Biochemist: The target is RNA polymerase subunit sigma-70 from Bacteroidota.

Target sequence: MKNETQQKFGNLIKENQLLILKVSRIYTSTPQDCQDLFQEIVIQIWRAFPSFKGNSKITSWMYKIAIYTALMRVRKEKSALRFQDINDISENIIQVSYEPSDDENLEKLYTAISKLNLVEKAIVMLYLDGKSYDEMEEIIGINAGNLRVKMSRIKDKLKQLV

Starting minibinder: MSFLKLYLKAEFLYYFKLFFMIFLIKNPEKYKELKKNDKEQEKFIKKFIKRFSKYNGIKLTDKEIEREVKEFKKLIKRLQ

Backbone model:
């Protein structure tokens, strides 16, 4: 009984650690901050685990906890910084990681990807993970209609820049 | 595996799927071809994954490649 709950939780984290890590990376600037946020998210998921009712997909529920945990941490640690400033910092670090070659015209694609802000990267992350726009609204708090428009603009931006 | 290695691999896998979506958007004729033939779709996806991994110096296991192939197939279906 107690061991079954702990084993279930351990398996859930193991199966979904890349989900938690992706969220942790988006809202932090260094690998150490990312690791700290990852661990904090795991703690918050553990605390909420007994309350999960199955009304939504487990991964949507996990994303919601992860993103809200990340937002709380960002606000407490960097109250003098706006959310957009933190997003710009994370964006620049990602750029350095993915320099393309000129021969394959990949530089234009990496440049276009680097210009996505943190909100746009989160929208695309959830889109690529198969979340509906209604699920995305529940997770990130942006109206589903606005999410459709934002995703369409992201696609147009990426098509135009390449 | 250190946390730094896991961190870099996770970042790569996120941008990898995004990069494939951009490729399909830029190549609508190829997208149409891939939608019609499931076996050619899988073959193309594996080739794309191997080229992108090689270019970026990221090593993926066969199991990881098969997992990504399944995810890329879902993206092709949704992107319409």
């Amino acid at each position: 009984m107690k061991n079954e709950t702990q084993q279930k939780f351990g398996n859930l984290i193991k199966e979904n650690q890349l989900l938690i890590l992706k969220v942790s990376r988006i809202y932090t600037s260094t690998p150490q901050d990312c690791q700290d946020l990852f661990q904090e998210i795991v703690i918050q998921i553990w605390r909420a685990f007994p309350s999960f009712k199955g009304n939504s997909k487990i991964t949507s529920w996990m994303y919601k906890i992860a993103i809200y945990t990340a937002l709380m941490r960002v606000r407490k640690e960097k109250s003098a910084l706006r959310f957009q400033d933190i997003n710009d910092i994370s964006e620049n670090i990602i750029q350095v990681s993915y320099e393309p070659s000129d021969d394959e015209n990949l530089e234009k694609l990496y440049t276009a990807i680097s210009k996505l802000n943190l909100v746009e990267k989160a929208i695309v992350m959830l889109y690529l993970d198969g979340k509906s726009y209604d699920e995305m609204e529940e997770i990130i708090g942006i109206n589903a209609g606005n999410l459709r428009v934002k995703m369409s603009r992201i696609k147009d931006k990426l098509k135009q820049l390449v | 595996m250190s946390f730094l290695k896991l961190y870099l691999k996770a970042e790569f896998l996120y941008y990898f799927k995004l990069f494939f979506m951009i490729f399909l958007i830029k190549n609508p004729e190829k997208y149409k071809e891939l939608k019609k033939n499931d076996k050619e779709q899988e073959k193309f996806i594996k080739k794309f994954i191997k080229r992108f991994s090689k270019y970026n110096g990221i090593k993926l296991t066969d199991k990881e490649i098969e997992r990504e192939v399944k995810e890329f197939k879902k993206l092709i279906k949704r992107l319409q």

Structural biologist: All structures and binding effects here are computed predictions, not measurements.

Biochemist: What does K17I do? The binder's K17, in helix 1, rests against target L128.

Structural biologist: Predicted affinity is about the same, so the starting design remains the running best. Isoleucine also touches target L128, which suggests that it can stand in for lysine's hydrocarbon stem.

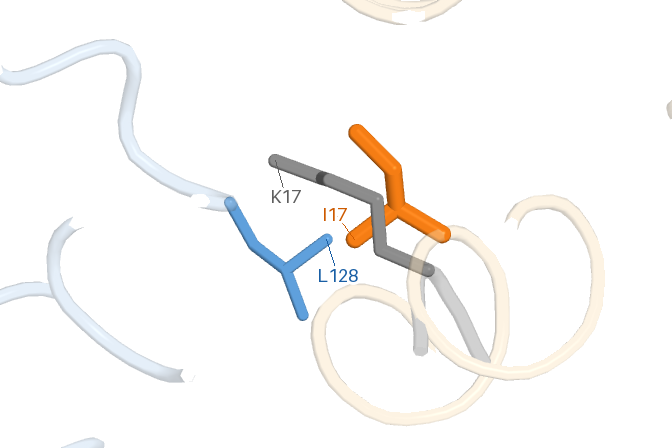
K17I beside target L128, with the old side chain gray, the new one orange and target residues blue. In every panel, a dashed line is a polar contact in that particular model; the text goes by what most predictions agree on, which may be fewer bonds.

Biochemist: And L18K? This binder leucine lies against target I113 and L128.

Structural biologist: The swap is computed to be unfavorable and is dropped. The lysine cannot be placed reliably, but a charge probably fits poorly between those hydrophobic side chains.

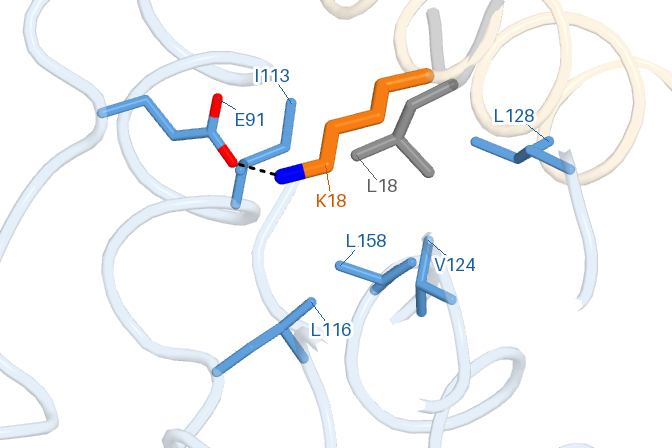
L18K among target I113, L116, V124 and L128.

Biochemist: What about M21L, where the methionine reaches target Y127, L128 and M151?

Structural biologist: Predicted binding hardly changes, and methionine stays. Of those partners, leucine keeps only L128, and binder K26 loses its hydrogen bond to the target K159 backbone. The contacts don't explain why these losses cost so little.

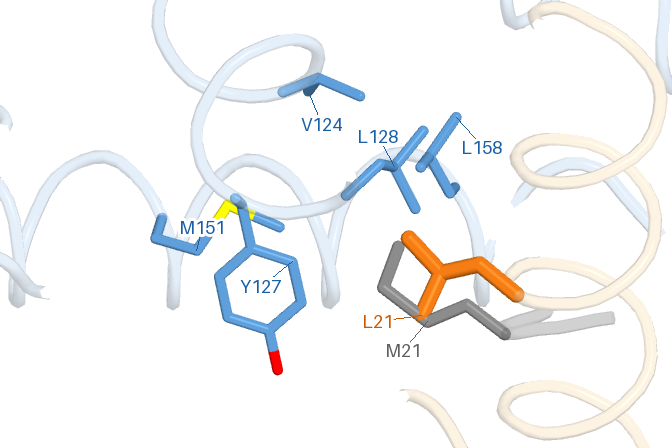
M21L near target Y127, L128 and M151.

Biochemist: How does A10V/I25L fare? In helix 1, A10 touches target L21, while I25 meets target K155 and K159.

Structural biologist: Predicted affinity is higher, and this variant becomes the running best. Valine touches target K22 as well as L21, leucine keeps only target K155, and binder K17 gains a hydrogen bond to the target L128 backbone. Valine may fill space that alanine leaves open, but neither swap can be credited alone.

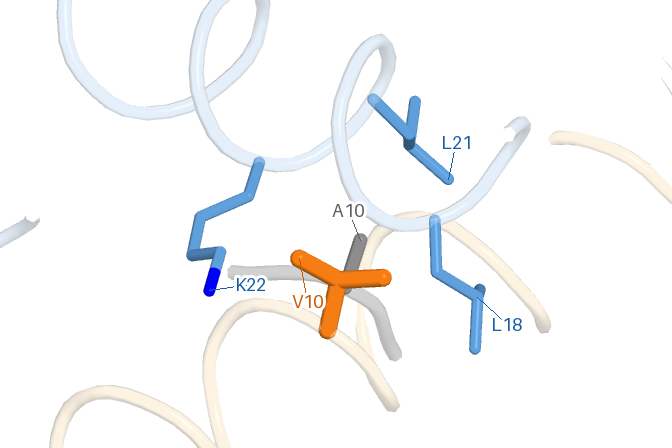
A10V beside target L18, L21 and K22.

Biochemist: What happens with F19A/R78Q? F19 leans on target L109. R78, in helix 4, lies against target Y127 and hydrogen-bonds to the backbone of Y127 and K131.

Structural biologist: The pair is computed to be roughly neutral and isn't kept. Alanine only grazes target L109. Glutamine loses the bond to target K131 but still packs against Y127 and bonds to its backbone, while binder L25 picks up target K159. Glutamine's amide may preserve enough of arginine's role.

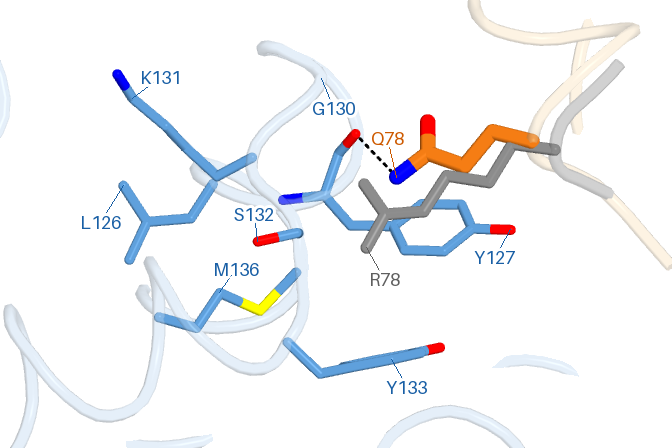
R78Q near target Y127, G130 and K131.

Biochemist: And R78K/L79E? That changes the same arginine and its neighbor, a loop leucine touching target K155.

Structural biologist: Predicted affinity is far lower, so both are discarded. Yet lysine retains arginine's contacts, and glutamate forms a salt bridge with target K155 while touching and hydrogen-bonding to Y127. These contacts don't account for the large drop. Stripping water from the glutamate could be costly, but the two swaps aren't separated.

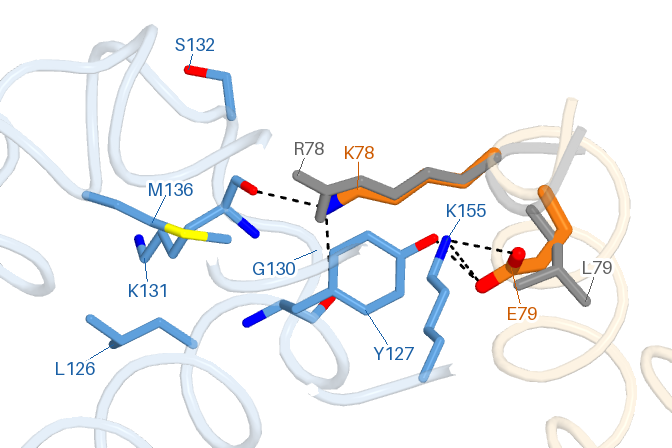
R78K/L79E with target Y127, K131 and K155.

Biochemist: What about K26L? This helix 1 lysine hydrogen-bonds to the backbone of target K159.

Structural biologist: It is predicted to diminish binding, so lysine stays. Leucine rests on target V162, and binder L25 gains contact with target K159. Leucine's side chain cannot donate a hydrogen bond, and the added packing apparently doesn't compensate.

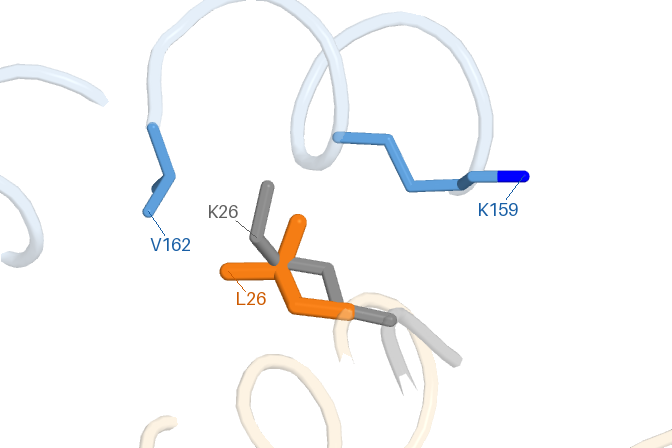
K26L beside target K159 and V162.

Biochemist: How about F3W/R78M? F3 sits against target L21, C34 and Q35, and R78 bonds to the target backbone at Y127 and K131.

Structural biologist: This variant is disfavored by the calculation and set aside. Tryptophan keeps phenylalanine's partners and adds target F38. Methionine touches target Y127 and G130 without arginine's hydrogen bonds, and binder L79 also reaches Y127. The lost bonds are a plausible cause, though tryptophan's bulk could contribute.

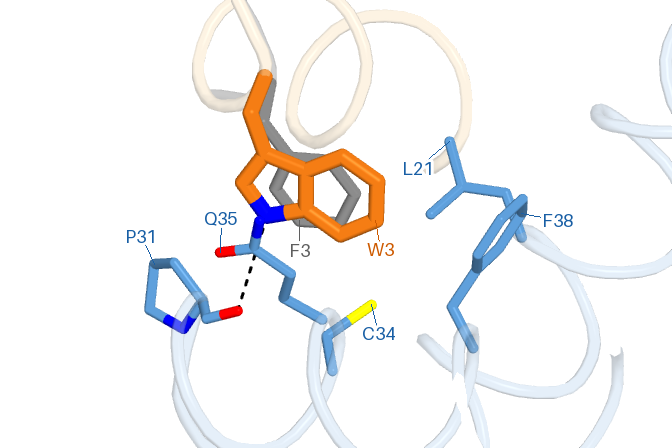
F3W among target L21, C34, Q35 and F38.

Biochemist: What does E71S do? The glutamate, in helix 4, only brushes target L128.

Structural biologist: Expected affinity is essentially unchanged, as is the running best. Serine makes the same marginal contact, so this position probably contributes little.

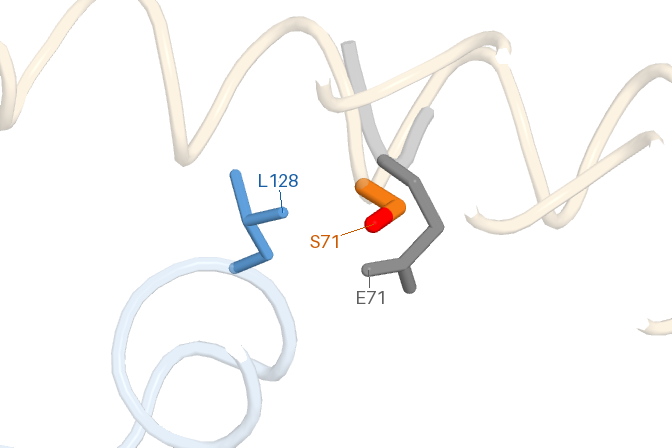
E71S near target L128.

Biochemist: And L4F, near the start of helix 1, where leucine meets target P31?

Structural biologist: Modelled binding stays about level, and leucine is retained. Phenylalanine lies on the same proline, and its larger ring seems to find nothing more to grip.

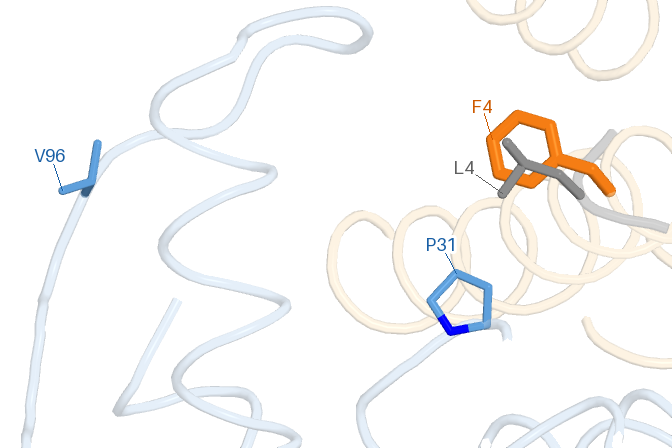
L4F with target P31 and V96.

Biochemist: What comes of L6T/I22R? Binder L6 touches target L18 and L21, and binder I22 touches target L158 and V162.

Structural biologist: The pair is expected to reduce affinity and isn't carried forward. Threonine keeps only target L21. Arginine lies against target L158 and L161 and hydrogen-bonds to their backbone. Binder L25 gains target K159, while binder K17 loses its bond to target L128. Both swaps put polar groups on hydrophobic surfaces, so either could be responsible.

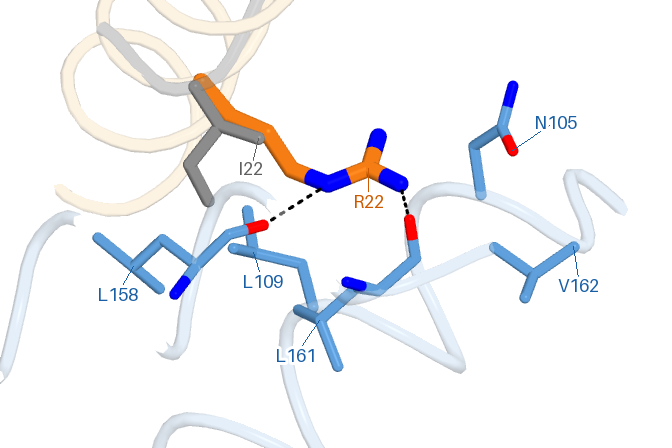
I22R near target L158, L161 and V162.

Biochemist: What about F19Y, at the helix 1 phenylalanine resting on target L109?

Structural biologist: It is predicted to boost binding and joins the running best. Tyrosine holds on to target L109 and also touches and hydrogen-bonds to N105. Since alanine is tolerated here alongside R78Q, the gain likely comes from the hydroxyl reaching a polar partner more than from the ring's packing.

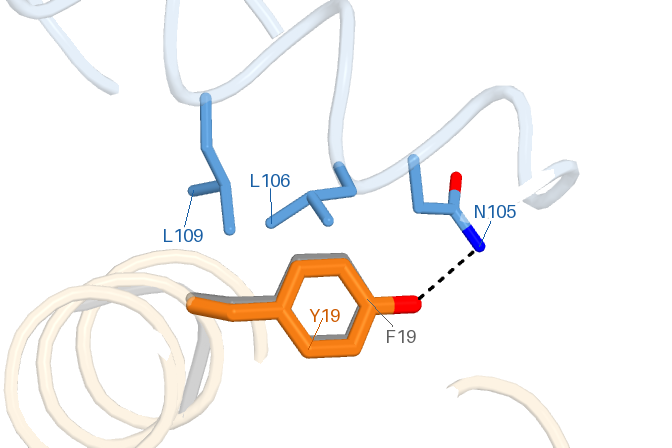
F19Y beside target N105, L106 and L109.

Biochemist: And R78E? That reverses the charge of the side chain bonded to the backbone of target Y127 and K131.

Structural biologist: Predicted affinity is lower, so arginine stays. Glutamate holds target Y127 only through a hydrogen bond from its own backbone. Binder K74 now touches and bonds to target G130, and binder L25 reaches target K159. The likely problem is that a carboxylate cannot donate hydrogen bonds to backbone carbonyls.

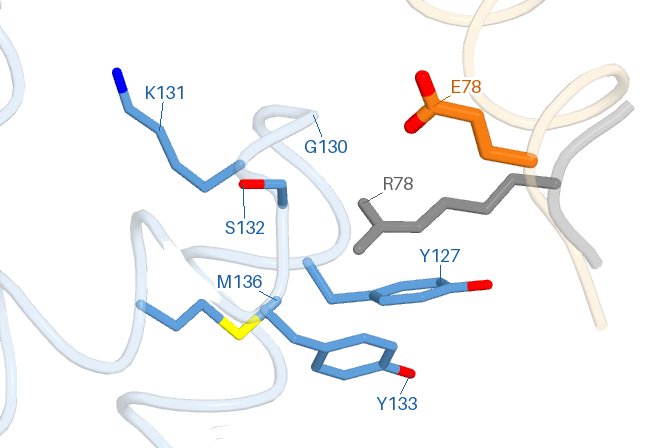
R78E near target Y127, G130 and K131.

Biochemist: How does L25V fare? The binder's leucine lies along target K155.

Structural biologist: It is computed to be unfavorable, and leucine remains. Valine touches target K159 instead of K155. It may be too short to reach K155, and its branching near the backbone generally suits a helix less well.

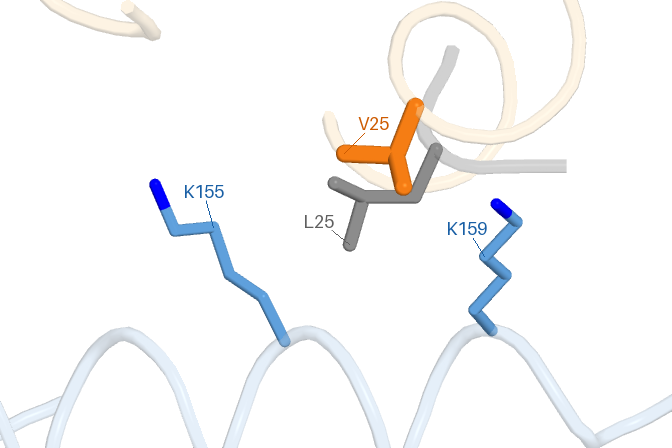
L25V with target K155 and K159.

Biochemist: What about R78D, at the arginine that lies on target Y127 and bonds to the backbone there and at K131?

Structural biologist: The calculation disfavors it, leaving the running best unchanged. Aspartate has only a bond from its own backbone to target Y127. Taken together, the variants here suggest a need for a side chain that both lies against that tyrosine and donates hydrogen bonds, though R78K/L79E shows that this is no guarantee.

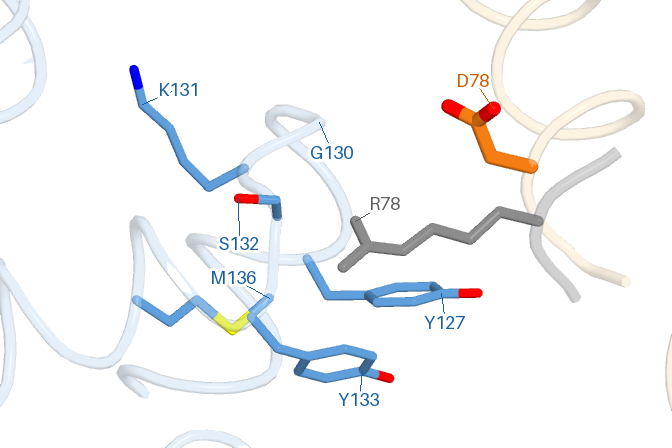
R78D near target Y127, G130 and K131.

Biochemist: What does E11Q do? This helix 1 glutamate forms a salt bridge with target R25, and touches and hydrogen-bonds to target Y110.

Structural biologist: It is expected to enhance affinity and enters the running best. Glutamine lies against target R25 and hydrogen-bonds to it, giving up the salt bridge and Y110, while binder F3 loses a contact with target F38. The contacts alone don't explain the gain. Perhaps a neutral amide is cheaper to remove from water while still engaging the arginine.

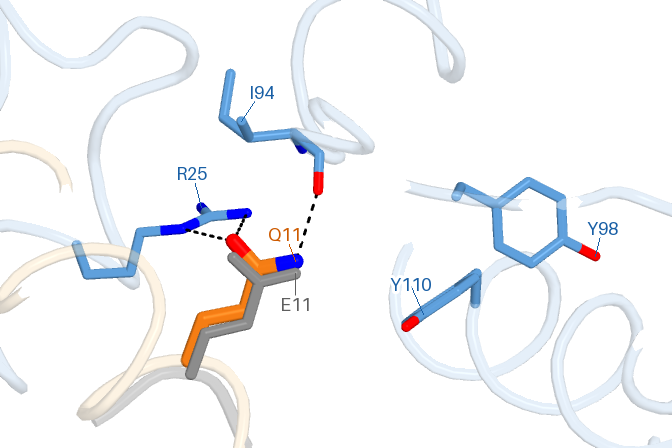
E11Q among target R25, Y98 and Y110.

Biochemist: And F52H, in helix 3, where phenylalanine touches target L106?

Structural biologist: Computed affinity is much the same, so phenylalanine stays. Histidine makes no consistent contact with the target, suggesting that this packing is dispensable.

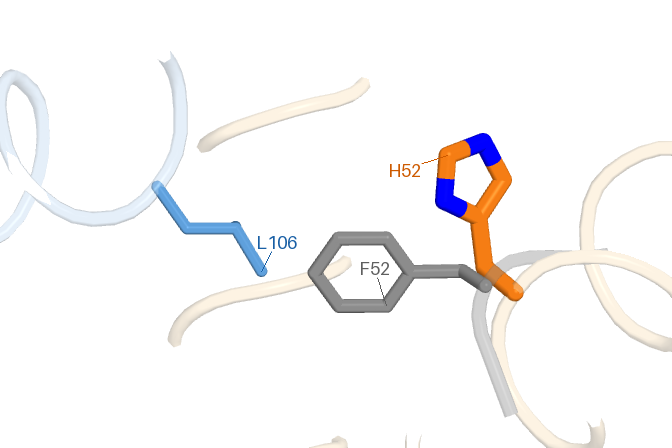
F52H near target L106.

Biochemist: What about F16L? This helix 1 phenylalanine has no consistent contact with the target.

Structural biologist: The swap is favored by the calculation and is kept. Leucine has no stable target partner either, so the contacts offer no explanation. An effect on the binder's own packing or helix stability is possible.

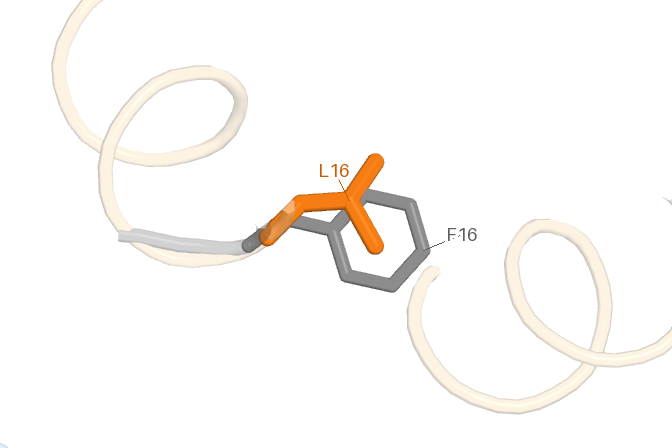
F16L, with no target residue close enough to be drawn.

Biochemist: Which design is best overall?

Structural biologist: The one carrying A10V/E11Q/F16L/F19Y/I25L. Its predicted affinity is far higher than the starting design's, and its interface is modelled with confidence.

Final sequence: MSFLKLYLKVQFLYYLKLYFMIFLLKNPEKYKELKKNDKEQEKFIKKFIKRFSKYNGIKLTDKEIEREVKEFKKLIKRLQ

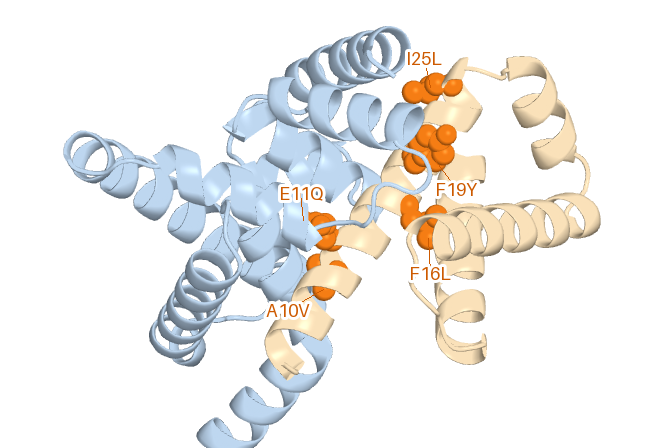
The whole final complex, with the target pale blue, the binder pale orange and side chains that differ from the start as orange spheres.

Biochemist: So what does this target want from a binder?

Structural biologist: The predictions favor a long, largely hydrophobic face on helix 1. At one end, binder F3, Y7 and V10 cover the target surface around L21, P31 and C34. Further along, binder Y14, Y15, L18, M21 and I22 cover the patch that includes target I113, M125, L128 and L158. Leucine is preferred to valine at binder position 25, against target K155, and to phenylalanine at position 16, off the interface.

Around that face, they favor well-placed hydrogen-bonding side chains: neutral glutamine at 11 for target R25, tyrosine at 19 for target N105, lysine at 26 for the target K159 backbone, and arginine at 78 for the target backbone at Y127 and K131.

They argue against lysine at binder position 18, leucine at 26 and acidic residues at 78, and against the pairs L6T/I22R, F3W/R78M and especially R78K/L79E. Extra contacts or a new salt bridge don't ensure higher predicted affinity. The favored designs keep hydrophobic surfaces matched and preserve the hydrogen bonds to the target's backbone.